Student: Methionine turns up all over this site on a bacterial nucleoid-associated protein. How does the 92-residue minibinder meet it?

Target: MFDKMKQMYQMKKLLEGMTSSEDYKGIKITVNGAMQVVSVQISPQARESKDLEKNMLKSINTAMLNIQKKMQKEMKSGNLNLPSM

Starting binder: SLDEFKAALKHIKDLQKEVDRRTKGLPNLKAQFKKMLKFAENVVTTIKEDVKRLKAEGTEESEKKIAEAYGKFGMAEALINIVAQVLAVDND

This is the structural model for those sequences.
């Protein structure tokens, strides 16, 4: 149990170290490989938009898709070294 | 109750079946998903047995350990969900 939890934690940390950023209409979203939003930056112009909520939704969903694609590509190539069991 | 652990184990089993289907011809991807799901399965199984035993003990110390076990379960759930999301992406 303890060694498996340590390995699970190490895997989570490896995934957290992978990031992807998406900038969409002045909204910059950064996500990590653990599917966490790690930063949000909204320009003054984007804050004044009537479509702010719609653009936020698009930016977040695009960033999440892009990190998932990046993770799959890294796994396919063997570049993502998961901790051994 | 133990229903949360049983539901997580069922989800892992379903994903293990999907891994074989969705990763044909992609041995690195298949190995990575299988490794992640095996980690999660082992953790959830151990936590389920620990919580079952701790509930039978019924002490103040046991309740504290149960709370800690649910924290560890949350980590396993997060990994299961990551695998599910990454597996669902088209694999060209």
């Amino acid at each position: 149990m303890f060694d498996k939890m340590k390995q699970m934690y190490q895997m989570k940390k490896l995934l957290e170290g992978m990031t992807s950023s998406e900038d969409y209409k002045g909204i910059k979203i950064t996500v990590n490989g653990a599917m966490q939003v790690v930063s949000v930056q909204i320009s003054p112009q984007a804050r004044e938009s009537k479509d702010l909520e719609k653009n936020m939704l698009k930016s977040i969903n695009t960033a999440m898709l892009n990190i998932q694609k990046k993770m799959q590509k890294e796994m396919k190539s063997g570049n993502l070294n998961l901790p051994s069991m | 109750s133990l229903d949360e652990f049983k539901a997580a184990l069922k989800h892992i089993k379903d994903l293990q079946k999907e891994v074989d289907r969705r990763t044909k011809g992609l041995p690195n991807l298949k190995a990575q998903f299988k490794k992640m799901l095996k980690f999660a399965e082992n953790v959830v199984t151990t936590i389920k047995e620990d919580v079952k035993r701790l509930k039978a003990e019924g002490t103040e110390e046991s309740e504290k350990k149960i709370a800690e076990a649910y924290g560890k379960f949350g980590m396993a759930e997060a990994l299961i969900n990551i695998v599910a999301q990454v597996l669902a992406v088209d694999n060209d």

Tutor: Mainly with its second and third helices. Binder Leu29, Gln32, Phe33 and Met36 gather around target Met75, while binder Phe39, Val43 and Leu79 cover target Met5, Met8 and Met11. Every structure and outcome here is predicted, and no binding has been measured. Each mutant is compared with the template, the best design so far.

Student: What does N91W do?

Tutor: The modelled interface deteriorates. Asn91, in the binder's terminal loop, only grazes target Gln72 and Lys76. With tryptophan there, the binder cannot be placed reliably, and such faint original contacts don't explain why.

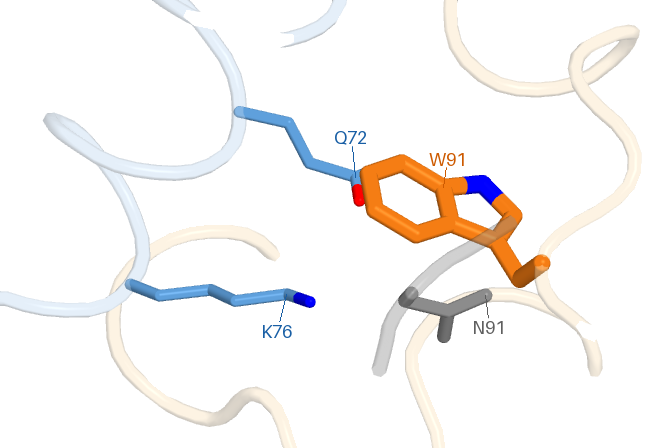
N91W on the template's pose near target Gln72 and Lys76, with the old side chain gray, the new one orange and target residues blue. In every panel, a dashed line is a polar contact in that particular model; the text follows the consensus of the predictions, so the two can differ.

Student: And Q32L with V89L?

Tutor: That is expected to be a much weaker binder. Binder Gln32 lies against target Met75 and Leu82 and hydrogen-bonds to the backbone of Leu80, while binder Val89 meets target Gln68, Lys69 and Gln72. No dependable pose emerges. Leucine's side chain cannot hydrogen-bond as glutamine's does, but either edit could be responsible.

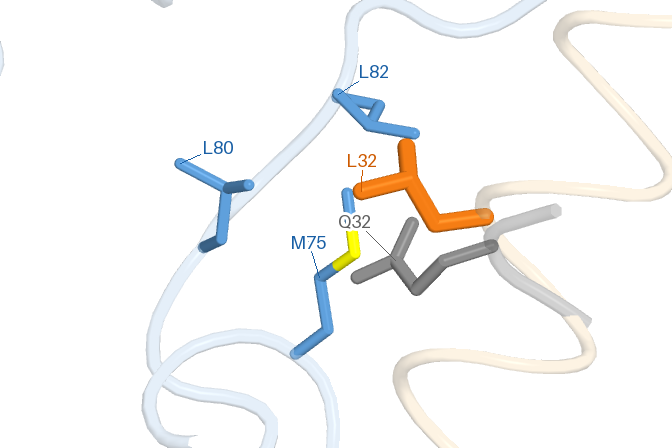
Q32L on the template's pose, with target Met75, Leu80 and Leu82.

Student: What about F39Y and A40E, in helix 2?

Tutor: The modelled interface deteriorates sharply. Binder Phe39 rests on target Gln7, Met11 and Met85, and binder Ala40 brushes target Met8. The mutant's placement is uncertain, plausibly because a hydroxyl and a charge are costly to bury among methionines.

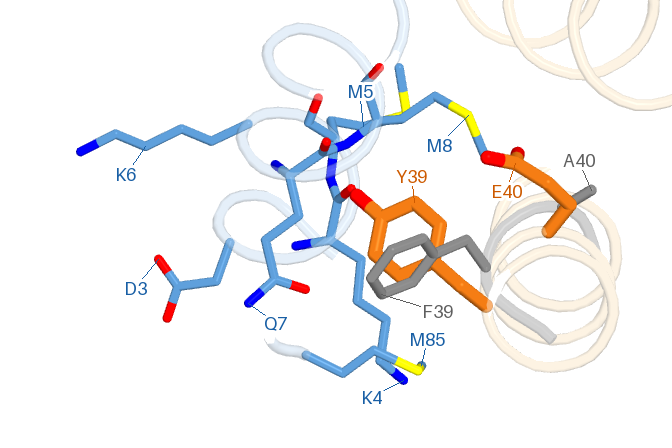
F39Y and A40E on the template's pose, near target Gln7, Met8 and Met85.

Student: How do Q85A and L87Q fare in helix 3?

Tutor: The modelled interface improves, and this mutant becomes the template. Binder position 85 trades a hydrogen bond to target Gln68 for packing against it. Binder Leu87 hardly reaches target Gln72, and its replacement has no consistent partner. Binder Ile82 also loses target Leu15, so the contacts don't readily explain the gain.

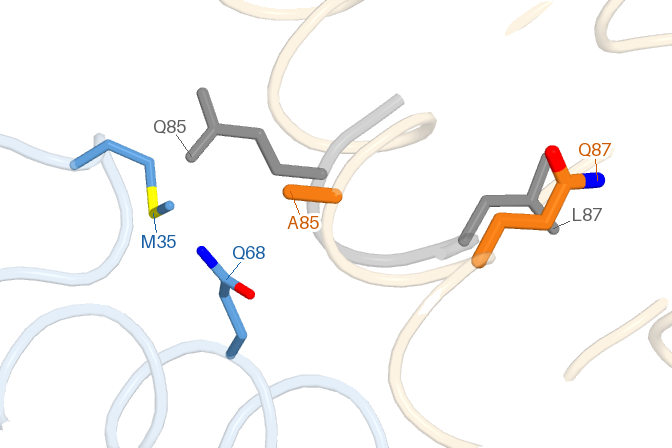
Q85A and L87Q with target Met35 and Gln68.

Student: And V86F, between those two?

Tutor: Expect a far weaker binder. Binder Val86 nestles against target Gln68, Met71 and Gln72, with its backbone hydrogen-bonded to Gln72. Phenylalanine leaves no trustworthy pose, suggesting too little room for a ring.

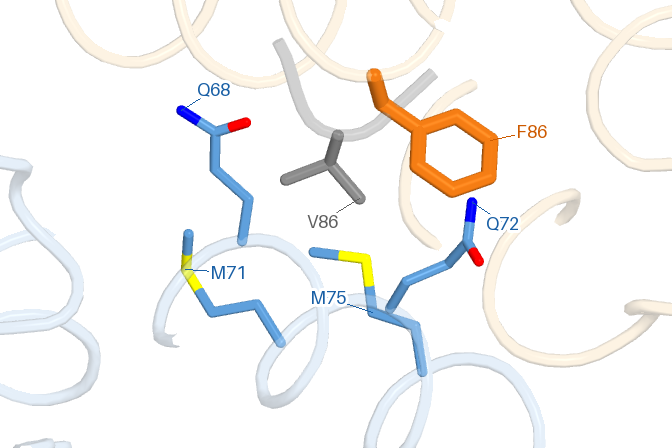
V86F on the template's pose, with target Gln68, Met71, Gln72 and Met75.

Student: What happens with F39I and I82V?

Tutor: The modelled interface improves greatly, and both edits enter the template. Binder Ile39 keeps target Gln7, Met8 and Met11 and adds Pro83 and Met85, while binder Val82 retains target Ala34, Met35 and Met71. Elsewhere, binder Met36, Leu79 and Val86 gain target Leu15, Lys12 and Met75, respectively. Smaller nonpolar side chains may let the helices settle closer, though neither edit can be credited alone.

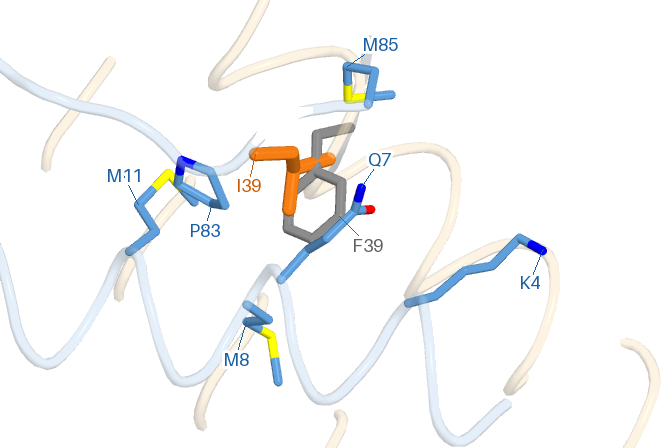
F39I among target Gln7, Met8, Met11, Pro83 and Met85.

Student: What of K35F with K38E?

Tutor: The modelled interface is about as good as before, so the template stays. At binder position 35, phenylalanine keeps target Leu82 and exchanges Met85 for Met11 and Pro83. At 38, glutamate gives up target Met85 and merely skims Lys4. Binder Met36 and Leu79 also shed contacts, so gains and losses may cancel.

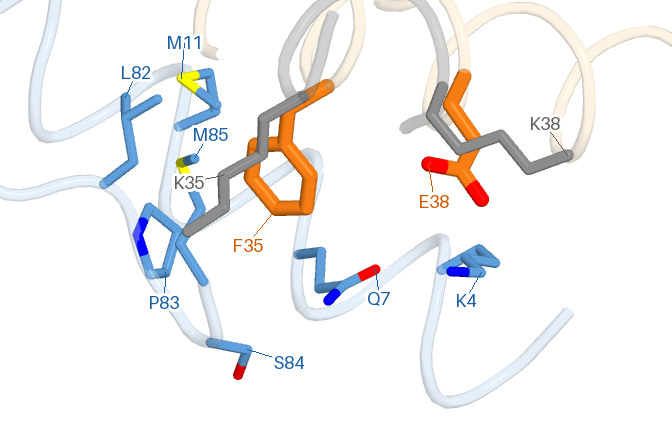
K35F and K38E with target Lys4, Met11, Leu82, Pro83 and Met85.

Student: And A85S with D90N?

Tutor: This mutant is expected to be a much weaker binder. In the template, Ala85 sits against target Gln68 and Asp90 scarcely meets target Gln72. The mutant has no reliable placement. Serine's hydroxyl might suit that spot poorly, but the contacts hardly account for so large an effect.

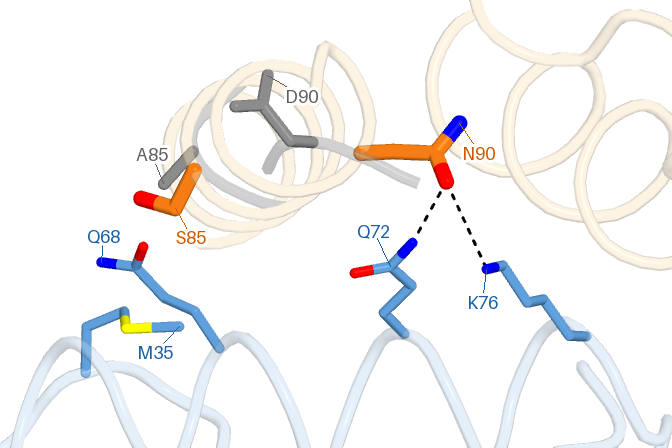
A85S and D90N with target Met35, Gln68, Gln72 and Lys76.

Student: What does L29Q do alone?

Tutor: Predicted binding is essentially unchanged, and the template keeps Leu29, which touches target Gln72, Met75 and Lys76. Glutamine retains only Met75, adding a backbone-to-backbone hydrogen bond with it. This position apparently tolerates a polar side chain.

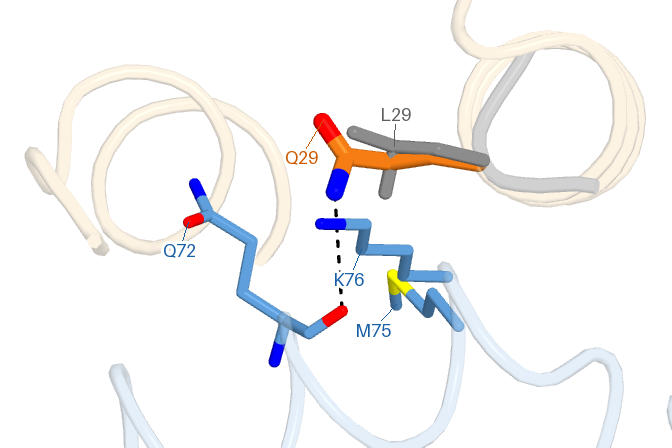
L29Q beside target Gln72, Met75 and Lys76.

Student: And L29F together with K72R?

Tutor: Here the modelled interface deteriorates severely. Neither binder Leu29's contacts nor binder Lys72's packing on target Met5 can be followed into the mutant, whose pose is uncertain. A rigid ring may crowd position 29, but the arginine could equally be at fault.

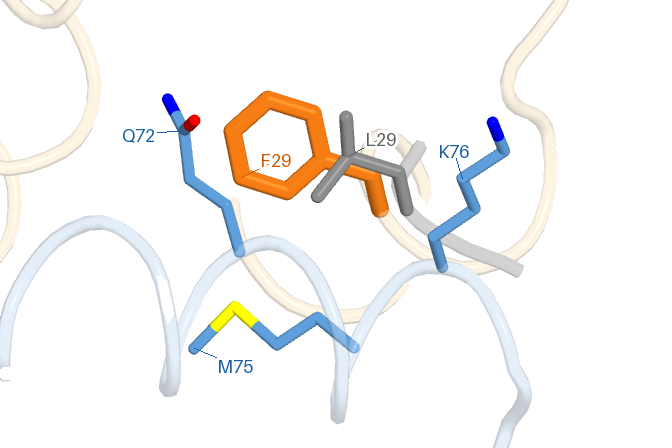
L29F beside target Gln72, Met75 and Lys76.

Student: How about A76Y and D90V?

Tutor: A far weaker binder is expected. Binder Ala76 and Asp90 lightly touch target Met8 and Gln72, respectively. The mutant docks differently: its Tyr76 has no steady partner, and its Val90 meets target Ile42, with a backbone hydrogen bond to Arg47. Perhaps tyrosine doesn't fit the original arrangement, though the edits aren't separated.

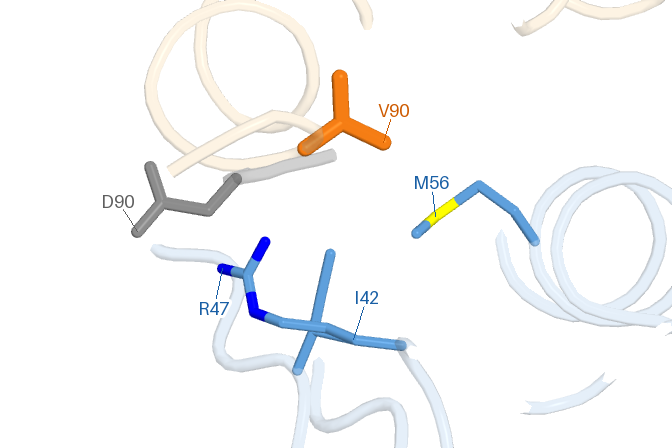
D90V with target Ile42, Arg47 and Met56, the template laid onto the mutant's pose.

Student: What does A40L bring?

Tutor: It is expected to be a stronger binder and becomes the template. Binder Ala40 has no lasting contact, whereas leucine reaches target Met8 and Met11, probably filling a nonpolar gap. Further along helix 2, Thr46 and Ile47 gain target Met5, while binder Val86 exchanges target Met75 for Gln68.

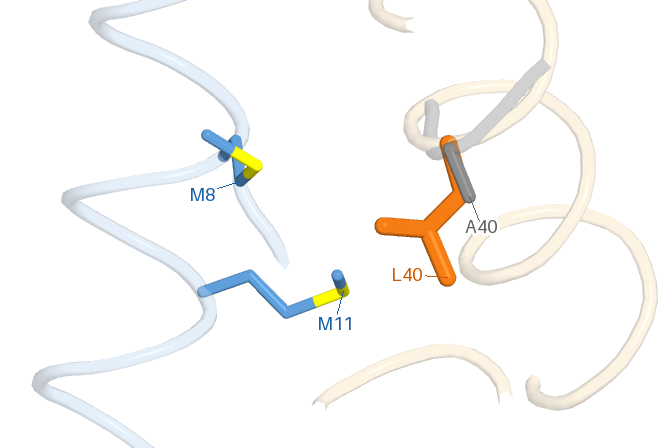
A40L with target Met8 and Met11.

Student: And L29E with V82A?

Tutor: The modelled interface holds level, and neither edit is kept. Binder Glu29 loses target Gln72 but stays on Met75 and Lys76, with a backbone hydrogen bond to Met75. Binder Ala82 still touches target Ala34 and Met35, so a small side chain seems enough for that loop.

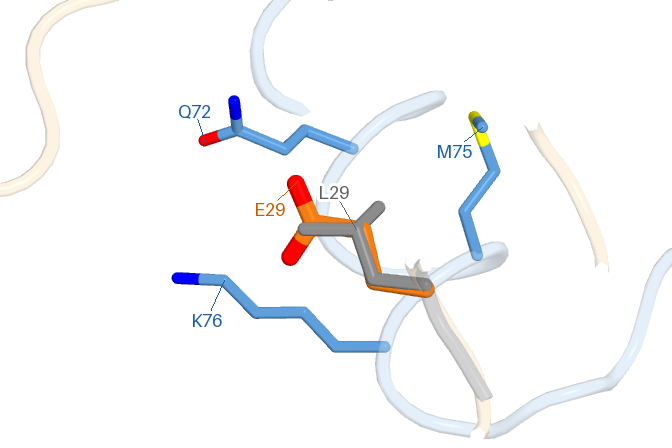
L29E beside target Gln72, Met75 and Lys76.

Student: What about V89S and D90W in the terminal loop?

Tutor: The modelled interface deteriorates. Binder Ser89 adds a hydrogen bond to target Gln72 but loses valine's packing on Lys69. Binder Trp90 reaches target Gln72 and Lys76, where aspartate has no steady contact, while binder Leu29 loses Gln72. The new contacts may be worth less than those they displace.

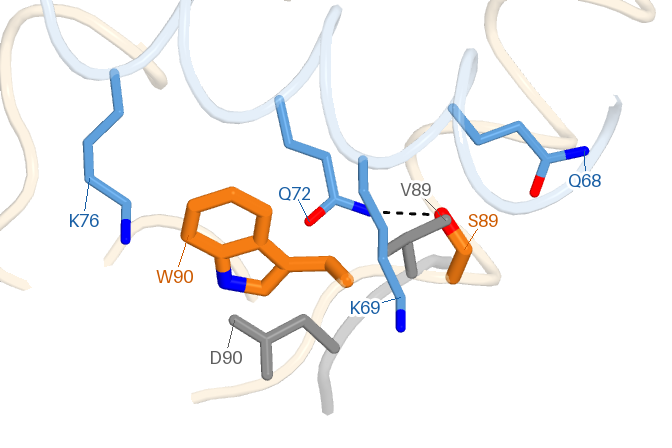
V89S and D90W with target Gln68, Lys69, Gln72 and Lys76.

Student: How does I47F with L79E turn out?

Tutor: It is expected to be a much weaker binder. Binder Ile47 leans on target Met5, and binder Leu79 on target Met8, Met11 and Lys12. The mutant finds no convincing pose. Burying a carboxylate among methionines is a likely cost, despite the nearby lysine, and the ring at 47 may contribute.

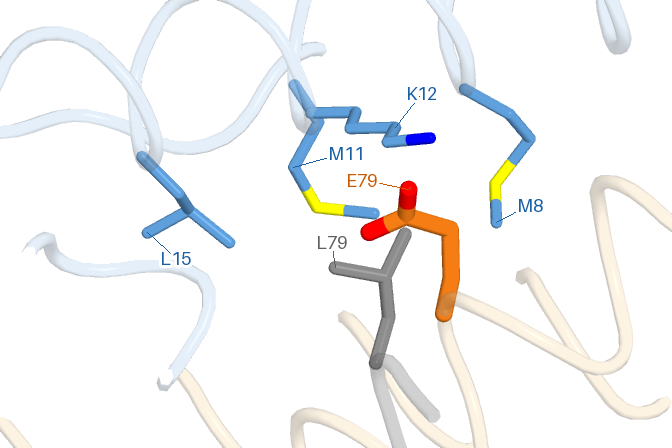
L79E with target Met8, Met11, Lys12 and Leu15.

Student: And M75F with L79F, on the binder's third helix?

Tutor: The modelled interface deteriorates greatly. Both rings keep their predecessors' partners among target Met8, Met11 and Lys12, and binder Phe75 adds target Tyr9. However, binder Leu40, Thr46 and Val86 lose target Met8, Met5 and Gln68, respectively. The added bulk may prop the surfaces apart.

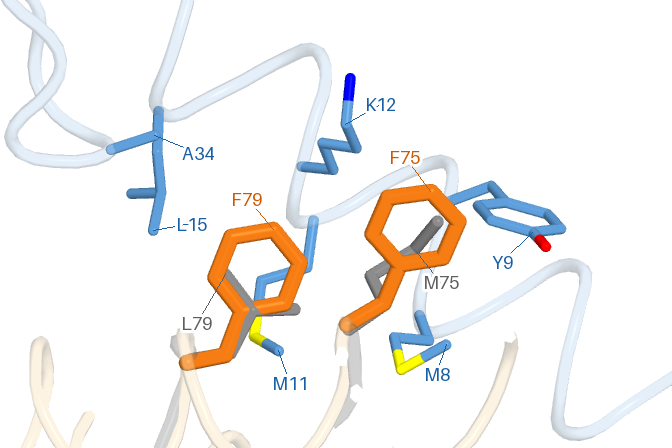
M75F and L79F with target Met8, Tyr9, Met11 and Lys12.

Student: What does N28I change?

Tutor: Predicted binding stays much the same, and the template stands. Binder Asn28 touches target Lys76 and Gly78 and hydrogen-bonds to the Lys76 backbone. Isoleucine only grazes that stretch, which suggests the bond is dispensable.

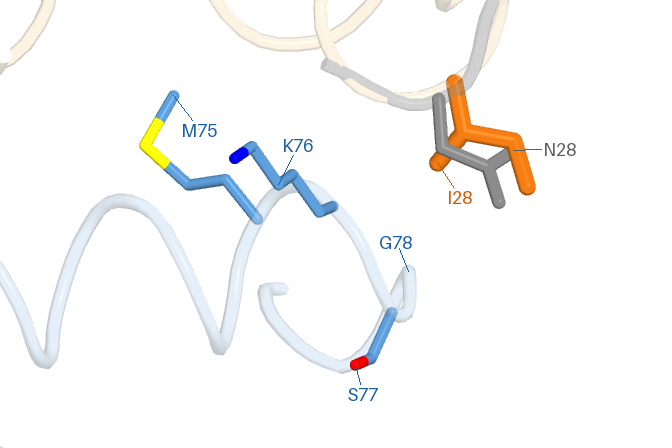
N28I with target Met75, Lys76, Ser77 and Gly78.

Student: And F33Y with M36L?

Tutor: That pair is expected to give a weaker binder. Binder Tyr33 keeps target Met75 and adds a hydrogen bond to Gln72, while binder Leu36 keeps target Met11, Met75 and Leu82. Yet binder Asn28, Lys72 and Ala85 lose packing on target Lys76, Met5 and Met35, respectively, perhaps through a small shift in seating.

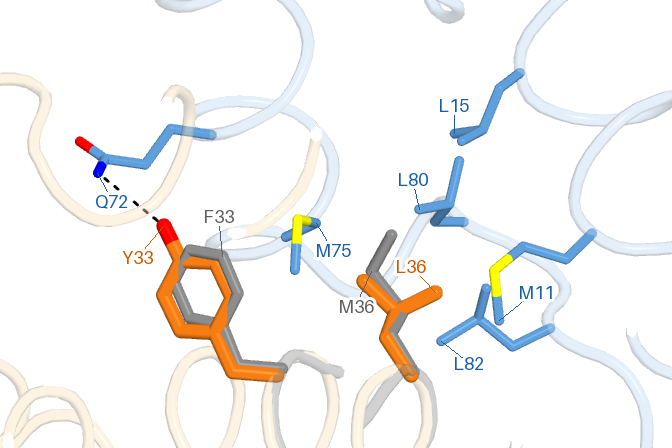
F33Y and M36L with target Met11, Gln72, Met75 and Leu82.

Student: Which design ranks highest overall?

Tutor: The template carrying F39I, A40L, I82V, Q85A and L87Q. It is expected to be a far stronger binder than the start, and its interface is predicted with confidence.

Its sequence: SLDEFKAALKHIKDLQKEVDRRTKGLPNLKAQFKKMLKILENVVTTIKEDVKRLKAEGTEESEKKIAEAYGKFGMAEALINVVAAVQAVDND

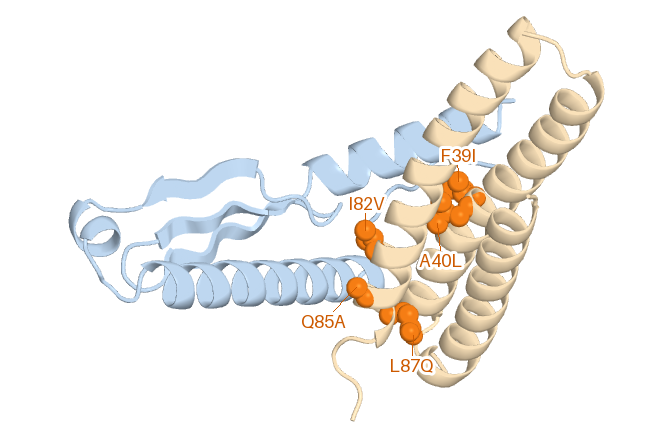
The whole final complex, with the target pale blue, the binder pale orange and side chains that differ from the start as orange spheres.

Student: So what does this target want from a binder?

Tutor: The predictions favor nonpolar side chains of moderate size against its methionines. Binder Ile39, Leu40, Val43, Ile47, Met75 and Leu79 cover target Met5, Met8 and Met11. Binder Phe33 and Met36 hold target Met75, while binder Gln32 and Lys35 hydrogen-bond to the backbone of the target loop that follows. Small side chains suit binder positions 82, 85, 86 and 89, which face the target's Met35 loop and the helix from Gln68 to Gln72. Binder positions 28 and 29 are more forgiving, accepting isoleucine and glutamine, respectively.

The predictions disfavor a ring at binder position 86, as well as mutants with paired rings at 75 and 79 or an acid at 40 or 79, although those acids appear only alongside other edits. They also argue against gaining a hydrogen bond at the expense of packing elsewhere.